The nanobody covered a largely helical patch on the target, a bacterial LexA repressor DNA-binding domain-containing protein. Aromatic and aliphatic side chains made up much of this surface, alongside polar groups and an acidic tail. All structures and effects described here were predicted, and none rests on a binding measurement.

Target sequence: MKAYKDQRYTRKQGQYLAFIYYYMKINKMAPSESDMAKYFEVASSTVHGMVRELKAKKLIKSEAGKARSIQLMISRDELPDLE

Starting nanobody: QVQLQESGGGLVQPGSSLRLSCAASGFLFNMYGMHWVRQAPGKGPEWVSIIILIGGRTNYATSVKGRFSISRDNPSKTLYLQMNSLRPEDSAVYYCARSRNGFRRLGSSLSDIAYRGQGTQVTVSS

Modelled complex:
Amino acid sequence: MKAYKDQRYTRKQGQYLAFIYYYMKINKMAPSESDMAKYFEVASSTVHGMVRELKAKKLIKSEAGKARSIQLMISRDELPDLE
Amino acid sequence: QVQLQESGGGLVQPGSSLRLSCAASGFLFNMYGMHWVRQAPGKGPEWVSIIILIGGRTNYATSVKGRFSISRDNPSKTLYLQMNSLRPEDSAVYYCARSRNGFRRLGSSLSDIAYRGQGTQVTVSS
């Protein structure tokens, strides 16, 4: 998977999706918002906003109030590489 | 802040083995490719090896392939280089280095490196 899906997600959104995929592959659990903030070197509020955007686009889902509950709703073939 | 601290270097005879360690902190260790790079006196840096997954995909410079083995322990955030059949031309300062990008790329280029440690001296002398 080497290309962004122009109509489904932005470049930045794609990087978060790729991170979620690889984090789960390596750690056998979903990343927390704190893990994402640390990786992307951004504030927690930035990550929270991104997660809301990805959920609104049906690219992920999660359980309110449950840590590490993010699930990808798109297949690996639709994911970009981590840049 | 990214921190990398190498150890395990020393003065050894040709044919000996050494195991280098690198303690990492300040980043999600298991989400990055990790490299070893070396620099001999009066020479430019030389890429040695990369590992990109837990106990996973690796690559080596031709000069060390079959003699050196890179590995990592993600729980302890430690990178290793096992060096066997050491030769005088392996003498160098060895640096632990983190990839600039995430773990996706099995690169063999110095341009893939964003951070490195202070280094550990390896001297192979008869």

Numbering runs sequentially along each chain, not by an antibody scheme. Of the nanobody's three binding loops, CDR1 lay against helical target residues including Phe19, Tyr22, Tyr23 and Tyr39, CDR2 met the target's Ile26, and CDR3 reached its tail at Asp81, Leu82 and Glu83. Each design was made from, and compared with, the best so far, called the baseline.

The first design changed Phe27 to Lys in CDR1, where the ring had only grazed target Lys38. Predicted binding was reduced, and the nanobody could not be placed with confidence. A positive charge near that lysine may have been unfavorable, or the ring may have supported the loop's shape. Phe27 stayed.

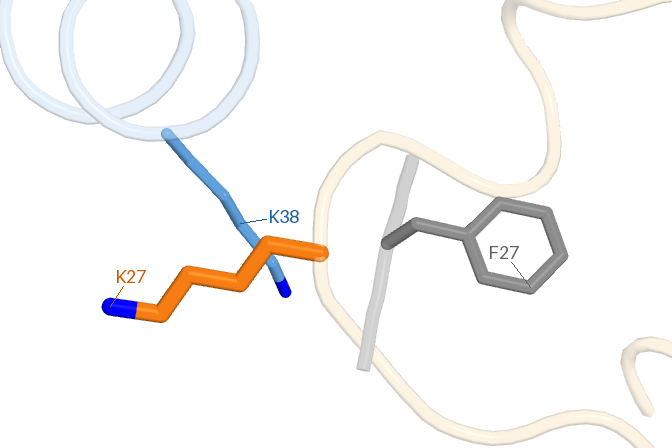
Phe27 to Lys, overlaid on the baseline pose near target Lys38, with the old side chain gray, the new one orange and target residues blue. In every panel, a dashed line is a polar contact in that particular model; the text counts only contacts that most of the models share.

The second design changed the same lightly contacting residue, Phe27, to Trp. This variant was less likely to bind, by the model, and had no reliable pose. Since a larger aromatic also fell short, the loop probably depended on the particular fit of phenylalanine, which was retained.

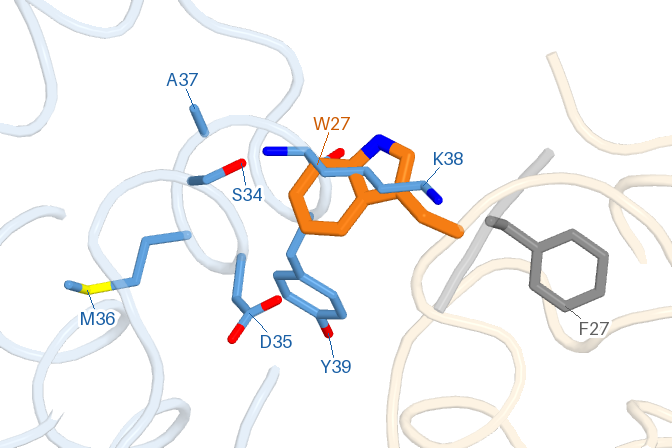
Phe27 to Trp, overlaid on the baseline pose beside target Ser34 through Tyr39.

Next came Asn30 to Ser in CDR1. The asparagine had rested against target Ile26 and hydrogen-bonded to target Asn27. The modelled interface improved, and Ser30 entered the baseline. Serine kept the hydrogen bond while giving up the Ile26 contact, so a smaller polar group perhaps made that bond with less crowding.

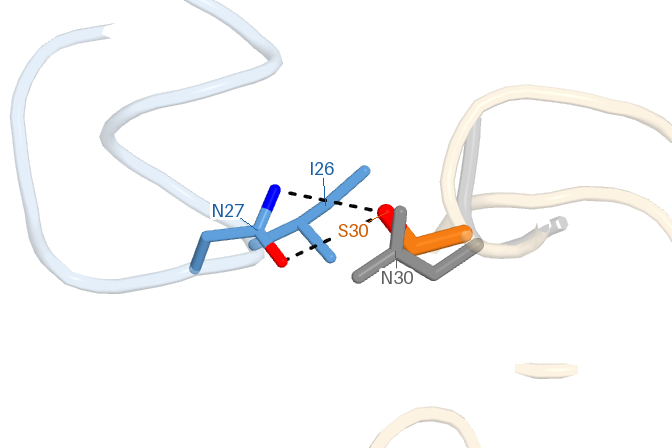
Asn30 to Ser, with target Ile26 and Asn27.

Met31 to Val altered a CDR1 residue nestled among target Phe19, Tyr22, Tyr23 and Tyr39. Predicted binding fell, and the substitution was dropped. No dependable pose emerged, but short, branched valine plausibly could not reach between the rings as flexible methionine had.

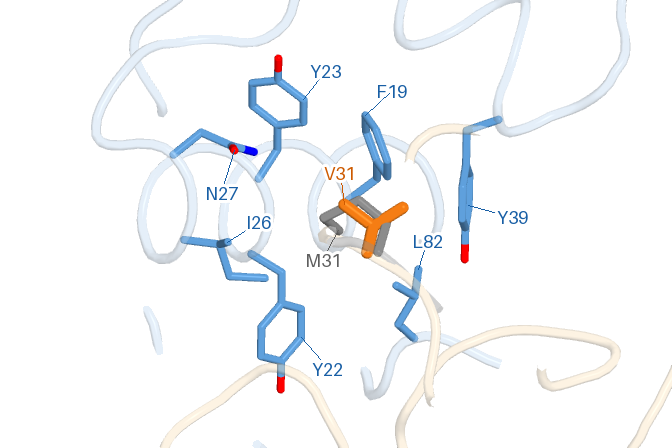
Met31 to Val, with target residues including Phe19, Tyr22, Tyr23 and Tyr39.

The fifth design combined Tyr32 to Phe in CDR1, Ile54 to Val in CDR2 and Gly102 to Phe in CDR3. On the target, the tyrosine had contacted Tyr39, the isoleucine had met Tyr22 and Ile26, and the glycine had just brushed Tyr39 and Glu83. Predicted binding was improved, and all three were carried forward. Phe32 still met target Tyr39 and Val54 kept only Ile26, while Phe102 lay against Tyr22, Ile26 and Leu82. This new hydrophobic bridge between the target's helix and tail was a plausible contributor, although its effect was not isolated.

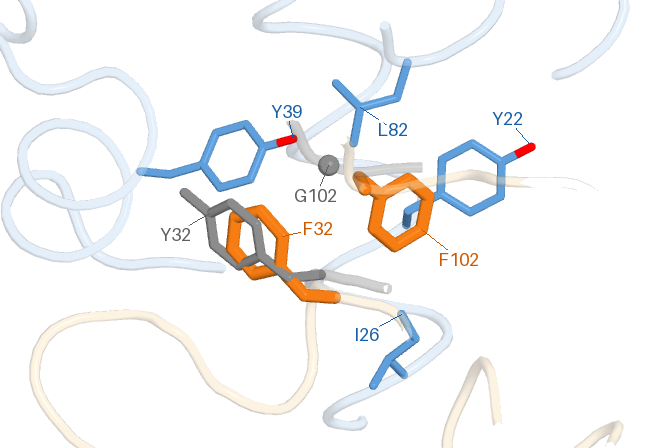
Gly102 to Phe and Tyr32 to Phe, with target Tyr22, Ile26, Tyr39 and Leu82.

Three CDR1 substitutions followed: Leu28 to His, Met31 to Val and Phe32 to Trp. The leucine had touched target Phe19, Asp35, Lys38 and Tyr39, the methionine its four aromatic partners and now Ile26, and the phenylalanine Tyr39. By the model, this design was far less likely to bind, and it was discarded. Its placement was uncertain. Val31 had already been unfavorable alone, and a more polar residue at 28 and a bulkier one at 32 may have compounded the loss.

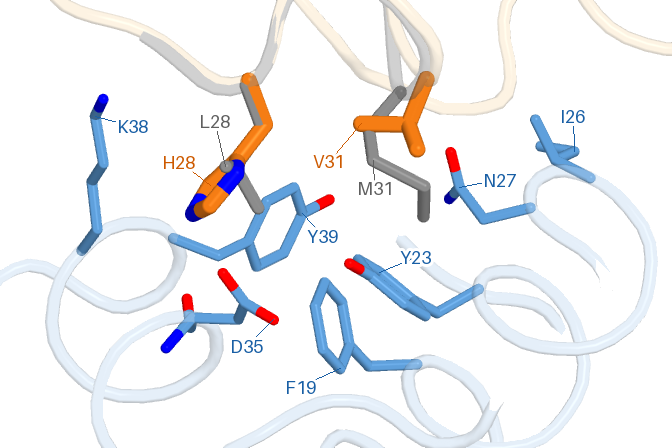
Met31 to Val and Leu28 to His, overlaid on the baseline pose near target Phe19, Tyr23, Lys38 and Tyr39.

The seventh design joined Phe32 to Tyr with two CDR3 substitutions, Phe102 to His and Arg105 to Ser. Phe32 had leaned on target Tyr39, and Phe102 on target Tyr22, Ile26 and Leu82, while Arg105 had no consistent partner. The modelled interface deteriorated, so the baseline stood. Tyr32 kept its contact and Ser105 gained none. His102 lay against target Tyr39, Leu82 and Glu83, hydrogen-bonding to Tyr39 and the Glu83 backbone, and the nanobody's Asn101 lost contact with Glu83. The new hydrogen bonds may not have repaid the lost hydrophobic packing.

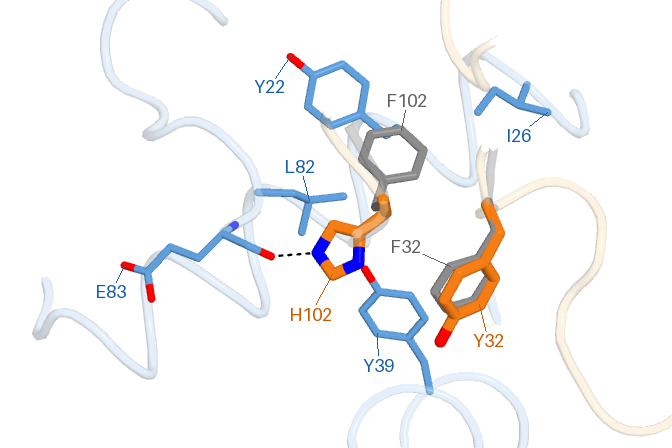
Phe102 to His and Phe32 to Tyr, with target Tyr22, Ile26, Tyr39, Leu82 and Glu83.

Another CDR1 design changed Leu28 to Gln, Ser30 to Tyr and Met31 to Leu. Leucine and methionine had shared target Phe19 and Tyr39 among their partners, and serine had hydrogen-bonded to target Asn27. Predicted binding was greatly reduced, with no trustworthy pose, and none was kept. Added polarity at 28, bulk at 30 or branching at 31 could each have disturbed the fit.

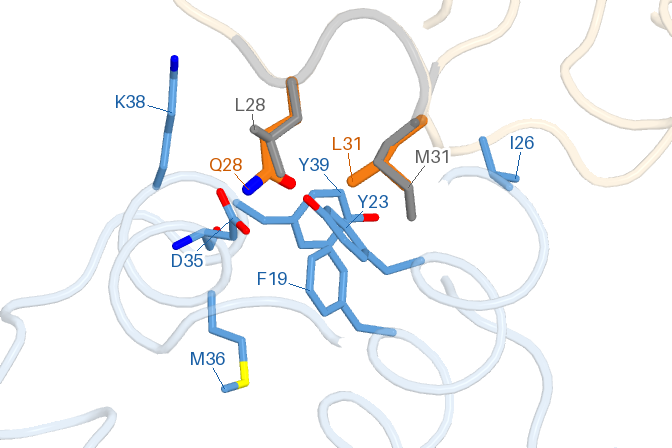
Met31 to Leu and Leu28 to Gln, overlaid on the baseline pose near target Phe19, Tyr23, Asp35 and Tyr39.

The ninth design spanned all three loops with Phe32 to Leu, Leu53 to Arg and Arg105 to Lys. Phe32 had met target Tyr39, Leu53 had met target Ile26, and Arg105 had made no lasting contact. The model rated binding much less likely, and the baseline was retained. Without a settled pose the cause was unclear, though losing a ring-to-ring contact and placing a charge beside isoleucine were both candidates.

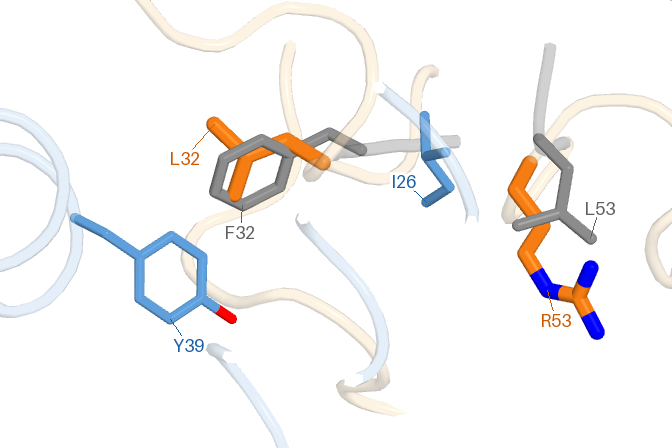
Phe32 to Leu and Leu53 to Arg, with target Ile26 and Tyr39.

Val54 to Ile, Asn101 to Ser and Phe102 to Ile were then tried together. On the target, the valine had contacted Ile26, the asparagine Glu83, and the phenylalanine Tyr22, Ile26 and Leu82. The modelled interface deteriorated, and the set was dropped. Ile54 shifted to target Tyr22, Ser101 scarcely reached Glu83, and Ile102 met only Tyr39. As with histidine at 102, losing that position's contacts with Tyr22 and Ile26 may have mattered, though other substitutions were again present.

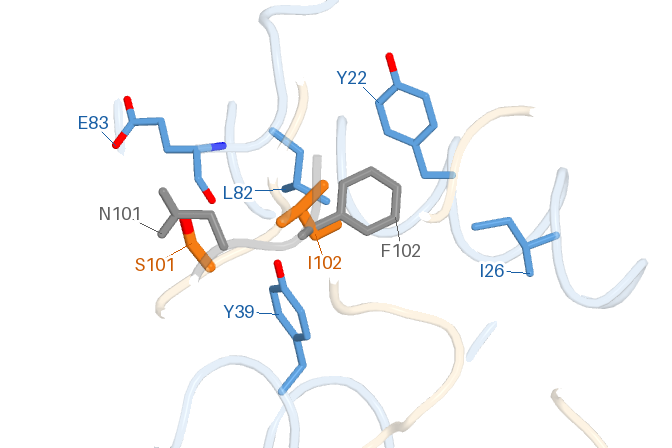
Phe102 to Ile and Asn101 to Ser, with target Tyr22, Ile26, Tyr39, Leu82 and Glu83.

Leu53 to Pro replaced a CDR2 side chain that had rested on target Ile26. The nanobody became more likely to bind, by the model, and Pro53 joined the baseline. Proline itself only skimmed Ile26, but neighboring Val54 gained contact with target Tyr22. Because proline restricts the backbone, the benefit may have come from the loop's shape.

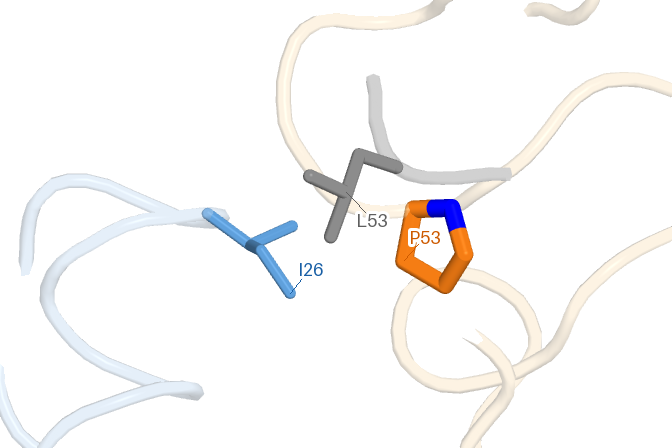
Leu53 to Pro, with target Ile26.

The twelfth design changed Asn101 to Arg in CDR3, where the asparagine by now hardly reached target Glu83. Predicted binding was essentially unchanged, and Asn101 remained. Arginine made fuller contact with Glu83 but formed no salt bridge despite its opposite charge, which suggested that extra contact there was worth little.

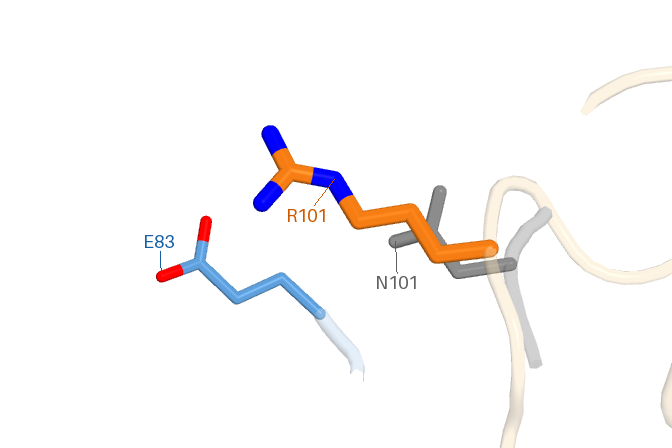
Asn101 to Arg, with target Glu83.

Met31 to Tyr put a ring at the CDR1 position that had touched target Phe19, Tyr22, Tyr23, Ile26 and Tyr39. Predicted binding dropped sharply, and methionine was kept. The model found no convincing pose, possibly because a rigid, bulky ring could not follow the contours of this pocket.

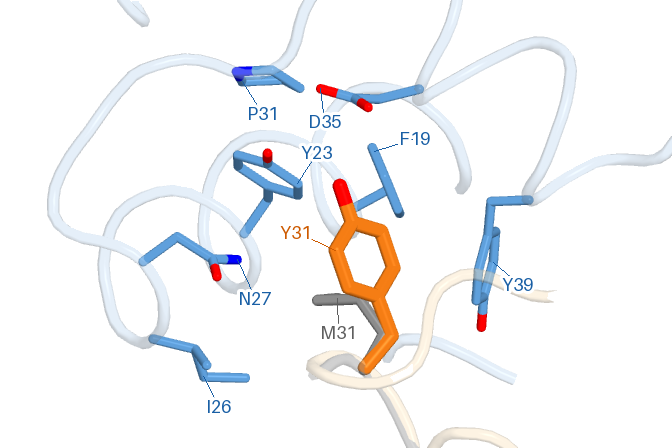
Met31 to Tyr, overlaid on the baseline pose near target Phe19, Tyr23, Ile26 and Tyr39.

In the same loop, Leu28 to Tyr replaced a residue then lying against target Phe19, Tyr23, Asp35 and Lys38. A large reduction in predicted binding followed, leaving the baseline as it was. The new contacts could not be assigned reliably, but tyrosine was probably too large or too polar for the site.

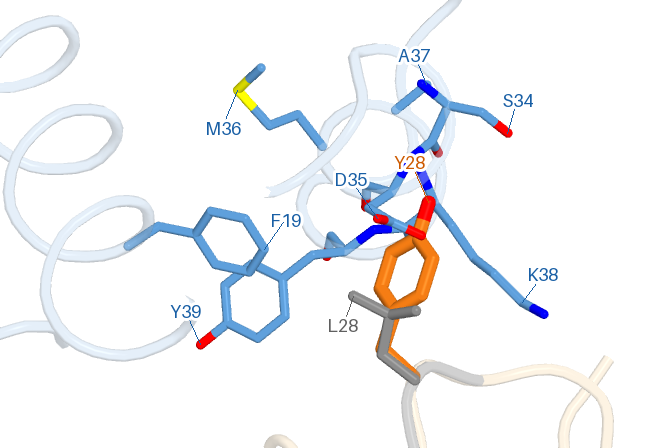
Leu28 to Tyr, overlaid on the baseline pose near target Phe19 and Ser34 through Tyr39.

Met31 to Leu was also tried alone, at the position enclosed by the target's four aromatic residues and Ile26. The variant was far less likely to bind, by the model, and was set aside without a secure pose. Leucine resembles methionine in size and hydrophobicity, so this result, with those for valine and tyrosine, pointed to a need for an unbranched, flexible chain, perhaps aided by sulfur's favorable interactions with aromatic rings.

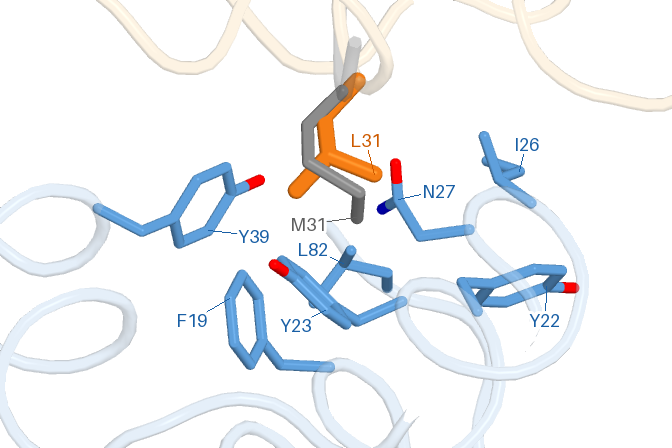
Met31 to Leu, with target residues including Phe19, Tyr22, Tyr23, Ile26 and Tyr39.

Val54 to Trp enlarged a CDR2 residue that now contacted target Tyr22 and Lys25. The modelled interface deteriorated, and valine stayed. Tryptophan kept both partners and added target Ile26, so the contacts did not explain the result.

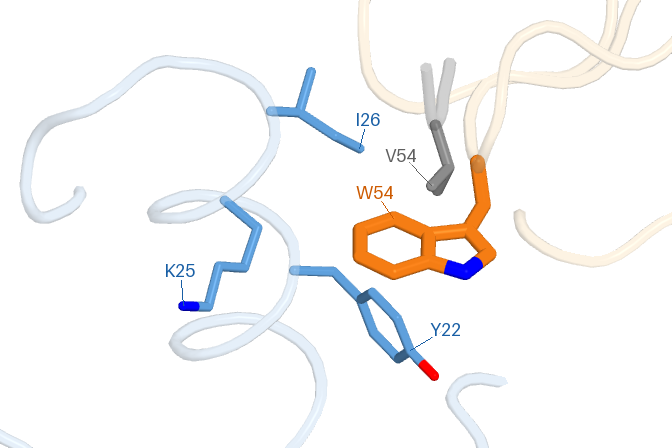
Val54 to Trp, with target Tyr22, Lys25 and Ile26.

The best design overall was the eleventh, carrying Asn30 to Ser, Tyr32 to Phe, Leu53 to Pro, Ile54 to Val and Gly102 to Phe. Its predicted binding was greatly improved over the start, although confidence in the modelled interface was only moderate.

Final nanobody: QVQLQESGGGLVQPGSSLRLSCAASGFLFSMFGMHWVRQAPGKGPEWVSIIIPVGGRTNYATSVKGRFSISRDNPSKTLYLQMNSLRPEDSAVYYCARSRNFFRRLGSSLSDIAYRGQGTQVTVSS

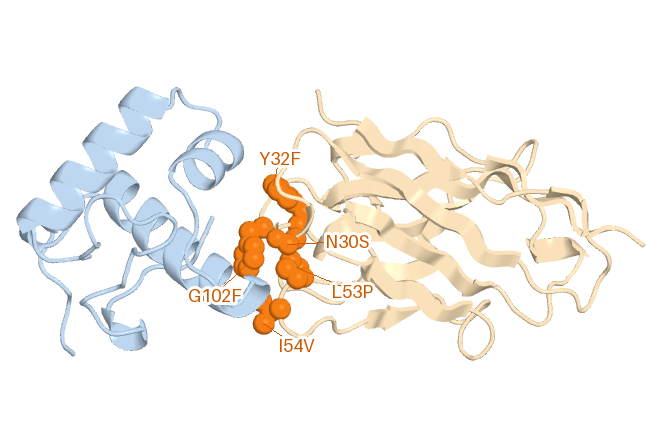
The final complex, with the target pale blue, the nanobody pale orange and side chains that differ from the start as orange spheres.

Against this target, the predictions favored closely fitted hydrophobic side chains. The nanobody's Met31 sat among target Phe19, Tyr22, Tyr23, Ile26 and Tyr39, supported by its Leu28 against Phe19, Tyr23, Asp35 and Lys38, and its aromatic Phe32 against Tyr39. In CDR3, Phe102 linked target Tyr22 and Ile26 to Leu82, though it was only tested in combinations. Compact Pro53 and Val54 suited CDR2. Polar contacts completed the interface: small Ser30 hydrogen-bonded to target Asn27, and Arg104, never varied, hydrogen-bonded to target Tyr22 and formed a salt bridge with Asp81. Framework Lys77 lay near target Lys38, a possible repulsion left untested.

The predictions disfavored branched or aromatic replacements for the nanobody's Met31, tyrosine at 28, lysine or tryptophan at 27, and tryptophan at 54. Across the series, they favored side chains of the appropriate shape over those that merely added bulk or contacts.